Scientist: The target is the putative transcriptional regulator YdeE: MTIQQHSGFYVVGVAARTDNTAERNGKGKIGEIWHRLLRDNLAAKIPNKLGIDLIAVYTDYEKDHSGQYTYLLGLPVSSIHNVPAKFVAKHIPGGRYAVVTSNRGPVTKVVPETWQRIWSMSVAELGGTRSFRADYEVYDQRSADPEKAQIEVYVGLR
The binder is a nanobody, and I number residues straight along each chain. Our starting design is: QVQLVESGGGSVQAGGSLRLSCAASGVDGVILKMGWFRQAPGKQREFVAAISMIFNPLYYADSVKGRFTITRDNAKNTMYLQMDSLKPEDTAVYYCNALVMGYNGTSVKYWGQGTQVTVSS
Nothing here has been tested at the bench: the structures and every effect on binding are a model's predictions. Trial 1 puts K33Y and K109N into the starting design, which is our first template. In which direction would binding move?

Colleague: Downward, most likely, and the predicted loss is large. K33 sits in CDR1, the first binding loop, where it forms a salt bridge with the target's D145 and E147 and lies against P146. K109, in CDR3, forms another salt bridge with E147. With both mutations the model can't settle on a reliable pose, so no new contacts can be read. A plausible reason is charge: tyrosine and asparagine are both neutral, so neither can replace a lysine facing acidic residues. The template stays as it was.

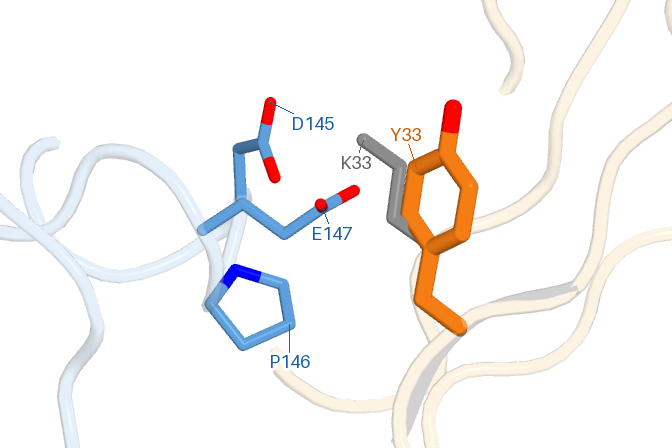
Close-up of K33Y laid onto the earlier design's pose, with the old side chain in gray, the new one in orange and the target's D145, P146 and E147 in blue. Dashes in these pictures mark polar contacts in a single prediction; the text goes by what most predictions agree on, which may be fewer bonds.

Scientist: Trial 2 combines P57T in CDR2 with Y103F in CDR3. What does the pair do to the interaction with the target?

Colleague: It is predicted to tighten it, by a clear margin. Residue 57 lies at the edge, with only a light contact to the target's A144 before and after. Y103 rests on the target's G31 and E32, and F103 keeps both contacts. The tyrosine's hydroxyl made no recorded hydrogen bond there, so losing it may cost little, but the contacts don't show where the gain comes from or which mutation brings it. T57 and F103 both enter the template.

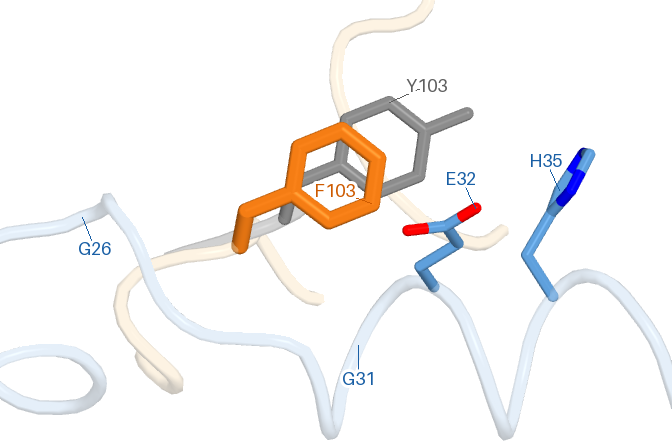
Close-up of Y103F, with the target's G26, G31, E32 and H35.

Scientist: Trial 3 makes four changes to that template: F55L in CDR2, and F103V, G105L and S107R in CDR3. Does the set hurt or help binding?

Colleague: It hurts, and the predicted drop is large. F55 lies across the target's Y139, D140, Q141 and A144, while L55 keeps only D140. V103 loses its hold on G31 and E32. L105 brushes I30 and G31 as well as T108, which G105 already touched. S107 had a hydrogen bond to T108, whereas R107 lies against P106 instead. I54 and T57 pick up contacts with W34 and A144, evidently not enough to compensate. Valine has no aromatic ring, which may be part of the problem at 103, but four mutations together can't be ranked. The template is unchanged.

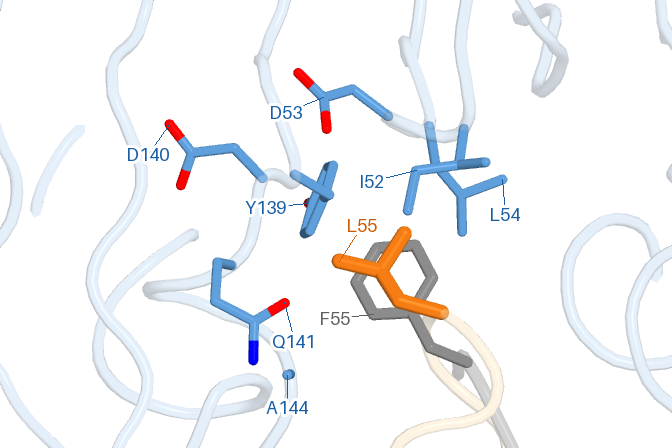
Close-up of F55L, with the target's I52, D53, L54, Y139, D140, Q141 and A144.

Scientist: Trial 4 is L32N in CDR1 with G105S in CDR3. Is it likely to hurt the interaction?

Colleague: Yes, it likely hurts it, and badly. L32 sits against the target's P146, and G105 makes a slight contact with T108. The model finds no dependable pose for the double mutant, so what N32 and S105 would touch is unknown. Asparagine is polar, which probably suits a proline surface less well than leucine does. G105S may contribute too, and the template stays put.

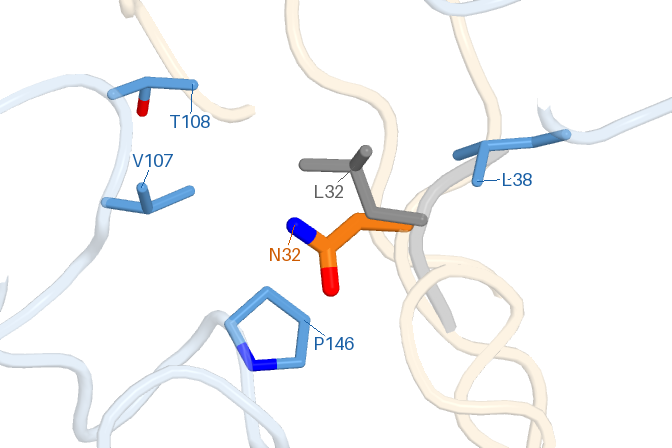
Close-up of L32N laid onto the earlier design's pose, with the target's L38, V107, T108 and P146.

Scientist: Trial 5 has G29H and K33S in CDR1, plus F55V and Y59S in CDR2. Would these mutations disrupt binding?

Colleague: Yes, binding is predicted to be disrupted, by a large margin. In the template, G29 lightly touches the target's H35, K33 holds D145 and E147 through its salt bridge, F55 covers the stretch from Y139 to A144, and Y59 grazes A144 and D145. The modelled pose is again unreliable, so the new contacts are unknown. Serine at 33 is uncharged, as tyrosine was in trial 1, and losing that positive charge is a reasonable suspect. The other three can't be cleared, and none is kept.

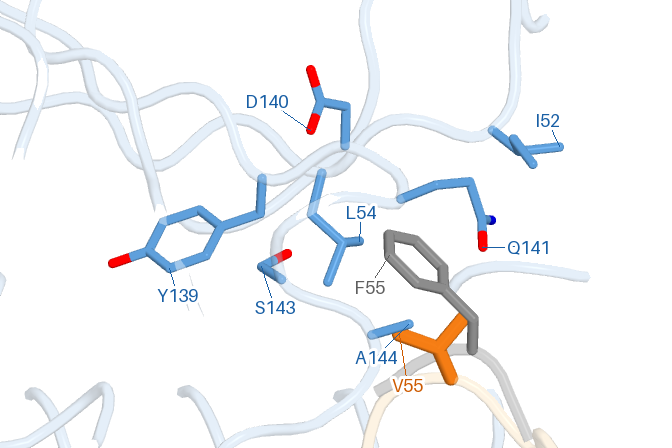
Close-up of F55V laid onto the earlier design's pose, with the target's I52, L54, Y139, D140, Q141, S143 and A144.

Scientist: Trial 6 is confined to CDR2, with S52G and Y59S. Is binding predicted to drop?

Colleague: No, it's predicted to stay about level. The side chain of S52 hydrogen-bonds to the backbone of the target's A144. G52 has no side chain to do that and only grazes A144, while S59 loses its steady contact altogether. Nearby, I54 trades P146 for W34, F55 trades Q141 for S143, and K33 gains contact with E147. Those shifts may offset the losses. With no predicted gain, the template keeps S52 and Y59.

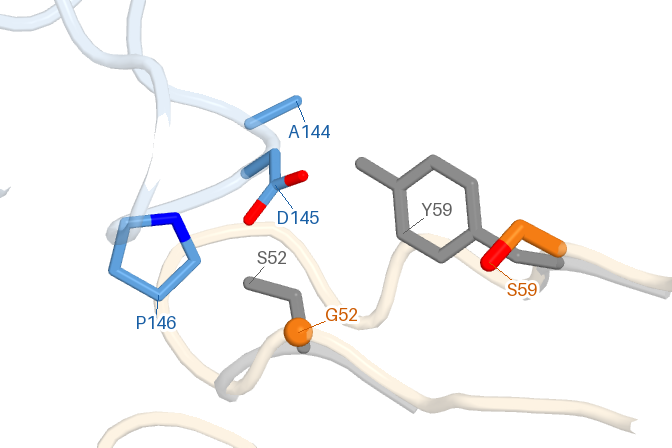
Close-up of S52G and Y59S, with the target's A144, D145 and P146.

Scientist: Trial 7 stays in CDR2 with S52D and F55L. Which way would binding move?

Colleague: Downward, most likely, and a long way. The template's S52 bonds to the backbone of A144, and F55 spreads over Y139, D140, Q141 and A144. The model has no trustworthy pose for the variant, so neither new side chain's contacts can be described. One possible reason is that aspartate brings a full charge to a spot that touches an alanine. F55L came along with it, so the blame is shared, and the template doesn't change.

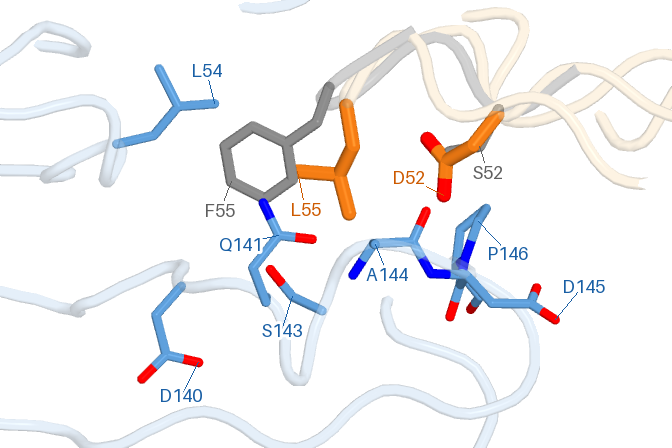
Close-up of F55L and S52D laid onto the earlier design's pose, with the target's L54, D140, Q141, S143, A144, D145 and P146.

Scientist: Trial 8 pairs F55E with its CDR2 neighbor N56Y. What do they do to the interaction?

Colleague: They are predicted to loosen it severely. E55 keeps contact with D140 and A144 but loses Y139 and Q141, and it ends up close to the target's D53. Y56 does better locally, turning a light touch on N41 into a hydrogen bond, and the backbone of G29 gains one to H35. The likely problem is repulsion, since glutamate is negative and so are D53 and D140. The extra hydrogen bonds don't rescue the prediction, and F55 and N56 remain.

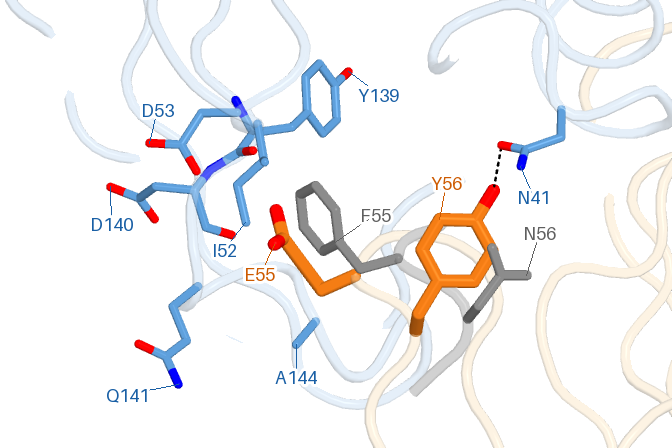
Close-up of F55E and N56Y, with the target's N41, I52, D53, Y139, D140, Q141 and A144.

Scientist: Trial 9 joins V30G in CDR1 to F103W in CDR3. Hurt or help?

Colleague: It hurts, with a large predicted loss. V30 sits against the target's W34 and H35, while G30 only skims G31 and H35. W103 is still aromatic, but it trades the firm contact with G31 and E32 for faint ones with E23, G26, G28 and G31. A new G29 backbone hydrogen bond to H35 and a new F55 contact with D53 don't make up for it. Tryptophan may simply be too large for the place phenylalanine fills, though V30G could be just as responsible. The template stands.

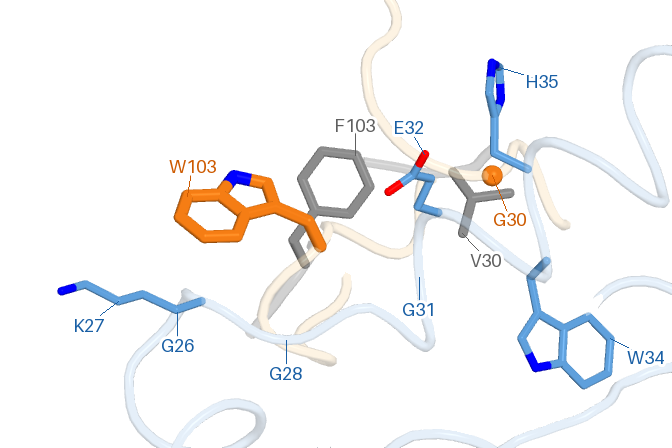
Close-up of F103W and V30G, with the target's G26, K27, G28, G31, E32, W34 and H35.

Scientist: Trial 10 introduces two charges, S52R in CDR2 and G105E in CDR3. Is that likely to hurt the interaction?

Colleague: Yes, it likely hurts it a great deal. S52 has its hydrogen bond to the A144 backbone, and G105 lies lightly by T108. No reliable pose comes out of the model, so any new contacts are unknown. Both positions touch uncharged target residues, which may offer little to repay a buried charge. The two effects can't be separated, and neither mutation is carried forward.

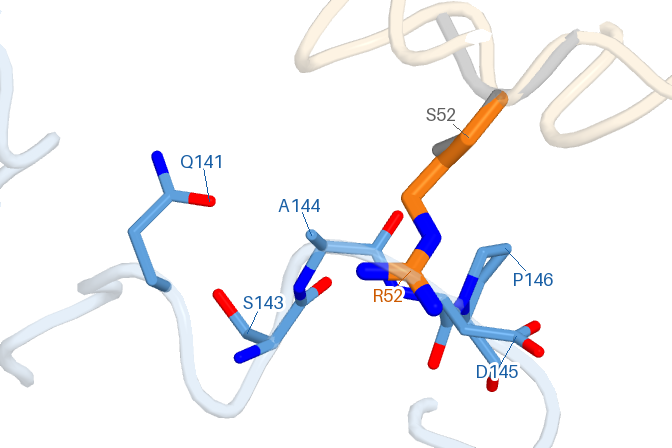
Close-up of S52R laid onto the earlier design's pose, with the target's Q141, S143, A144, D145 and P146.

Scientist: Trial 11 puts a longer, apolar side chain at 52 with S52M, alongside F103W again. Would it disrupt binding?

Colleague: Yes, a strong disruption is predicted. The template has S52 bonded to the A144 backbone and F103 resting on G31 and E32. The pose is too uncertain to say where M52 or W103 would go. Size is a fair suspect, since both newcomers are bulkier than what they replace. F103W now appears in two large predicted losses, but with a partner each time. The template is kept.

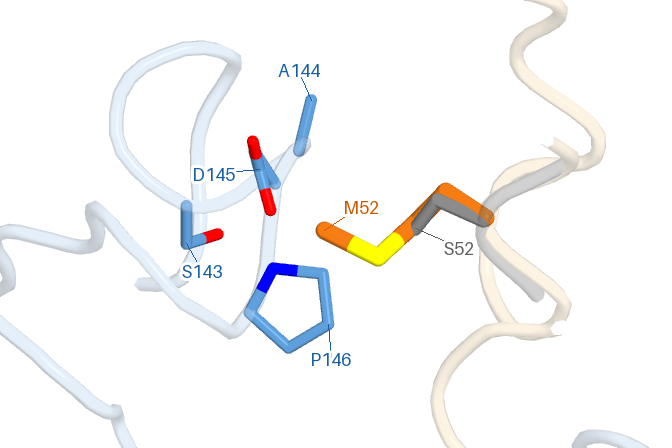
Close-up of S52M laid onto the earlier design's pose, with the target's S143, A144, D145 and P146.

Scientist: Trial 12 is T57P, which restores the starting residue in CDR2, with F103G in CDR3. Is binding predicted to drop?

Colleague: Yes, it's predicted to drop sharply. T57 only grazes A144, while F103 covers G31 and E32. The variant's pose can't be trusted, so its contacts are unknown. Glycine removes the aromatic side chain entirely, which is the likelier trouble, given that the starting design carried P57 and still had a readable interface. That remains an inference, and T57 and F103 stay.

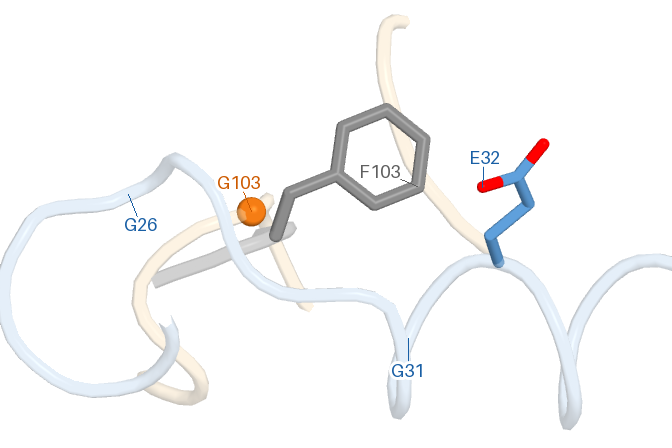
Close-up of F103G, with the target's G26, G31 and E32.

Scientist: Trial 13 combines Y59F in CDR2 with G105L in CDR3. Which direction would binding move?

Colleague: Upward, most likely, and by a large margin. Y59 had only a light touch on A144 and D145, and F59 now sits firmly against D145. G105 grazed T108, and L105 reaches I30 instead. K33 adds contact with E147 and T57 with A144, while I54 gives up P146. Leucine against isoleucine is a natural apolar match, which may help, but the two mutations aren't separated. F59 and L105 both join the template.

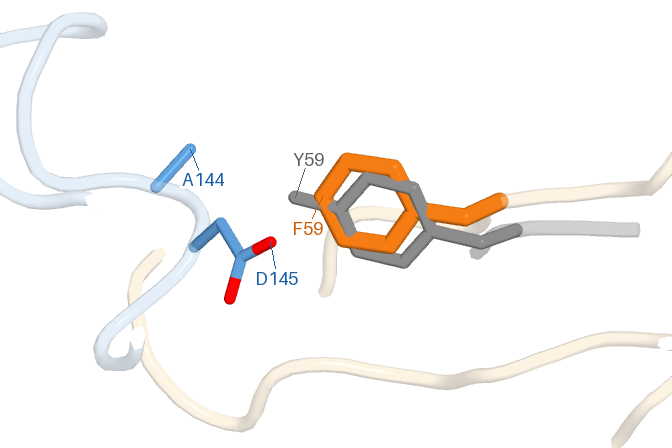
Close-up of Y59F, with the target's A144 and D145.

Scientist: On that new template, trial 14 makes S52A, M53L and F55L in CDR2, and V108E in CDR3. What does the set do to the interaction?

Colleague: It is predicted to tighten it again, by a clear margin. A52 gives up the hydrogen bond to the A144 backbone and lightly touches A144 and P146. L53 keeps the slight contact with L38 that M53 had. F55 covered D53, Y139, D140, Q141 and A144, while L55 keeps D140 and A144, and I54 picks up Y139. Residue 108 has no steady contact either way. On paper, more contact is lost than gained, so the contacts don't explain the improvement. All four mutations are carried forward.

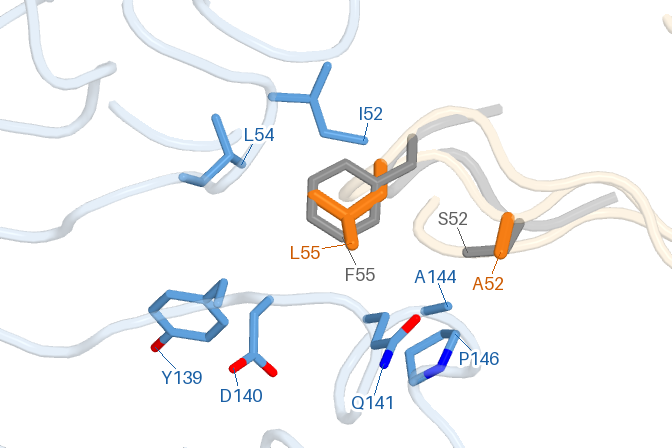
Close-up of F55L and S52A, with the target's I52, L54, Y139, D140, Q141, A144 and P146.

Scientist: Trial 15 makes two small changes, G29A in CDR1 and L55I in CDR2. Hurt or help?

Colleague: It hurts, by a plain but not extreme predicted margin. A29 gains a backbone hydrogen bond to H35, where G29 only brushed it. I55 keeps A144 but swaps D140 for Q141. Isoleucine is as apolar as leucine but shaped differently, which may matter here. The contacts don't settle it, and the template keeps G29 and L55.

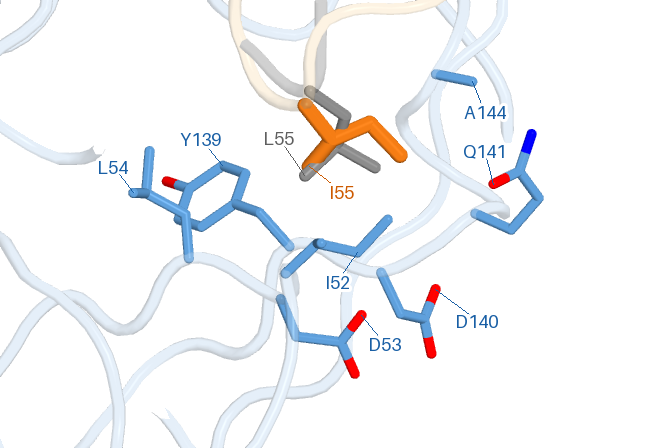
Close-up of L55I, with the target's I52, D53, L54, Y139, D140, Q141 and A144.

Scientist: Trial 16 has A52S and L55P in CDR2, with F103R and S107P in CDR3. Is it likely to hurt the interaction?

Colleague: Yes, it likely hurts it severely. The template has A52 lightly on A144 and P146, L55 on D140 and A144, F103 on G31, E32 and H35, and S107 hydrogen-bonded to T108. The model gives no dependable pose, so the replacements' contacts are unknown. Proline has no hydroxyl to keep the bond at 107, which may be one cause among several. S52 served well in earlier templates, so it is a less likely culprit. None of the four is kept.

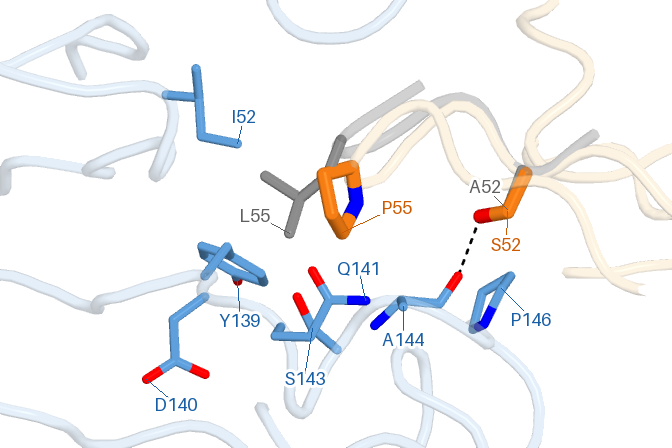
Close-up of L55P and A52S, with the target's I52, Y139, D140, Q141, S143, A144 and P146.

Scientist: Which design comes out best, then?

Colleague: The trial 14 design, which is predicted to bind far better than the starting one. It carries S52A, M53L, F55L, P57T, Y59F, Y103F, G105L and V108E: QVQLVESGGGSVQAGGSLRLSCAASGVDGVILKMGWFRQAPGKQREFVAAIALILNTLFYADSVKGRFTITRDNAKNTMYLQMDSLKPEDTAVYYCNALVMGFNLTSEKYWGQGTQVTVSS

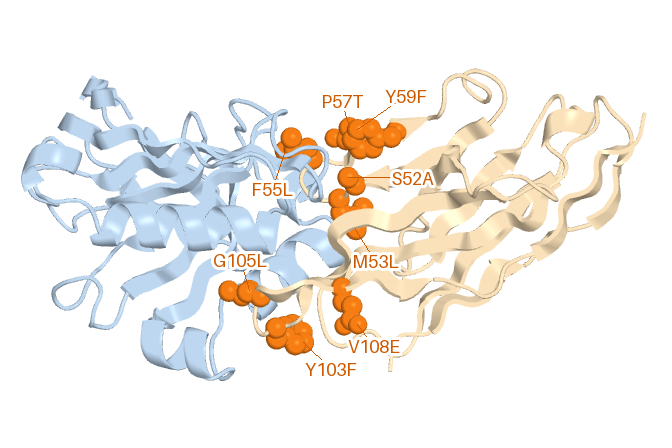
The whole final complex, with the target in pale blue, the binder in pale orange and the side chains that differ from the start as orange spheres.

Scientist: What does this target want from a binder?

Colleague: The predictions favor positive charge facing the target's D145 and E147: K33 and K109 supply it, and every trial that removed it fell sharply, though always with other mutations present. Around that, they favor apolar side chains: V30 by W34, H35 and L38, and L32 on P146. I54, L99 and M101 also make apolar contacts, but were never varied.

At 103 they favor phenylalanine over G31, E32 and H35. Tyrosine also gave a readable interface, while tryptophan, valine, glycine and arginine all came with large losses. S107 is worth keeping for its hydrogen bond to T108. Leucine at 105 looks good beside I30, although it also appeared in one losing set.

In CDR2, position 52 tolerates small residues, and the larger or charged ones tried there all coincided with losses. Position 55 accepts phenylalanine or leucine; glutamate puts negative charge near D53 and D140, and valine, isoleucine and proline fared poorly in company. Phenylalanine at 59 was part of a large predicted gain. Position 108 has no steady contact, so E108 earns no separate credit.

Most of these mutations were tried in groups, so the lessons about single positions are leads to test one at a time.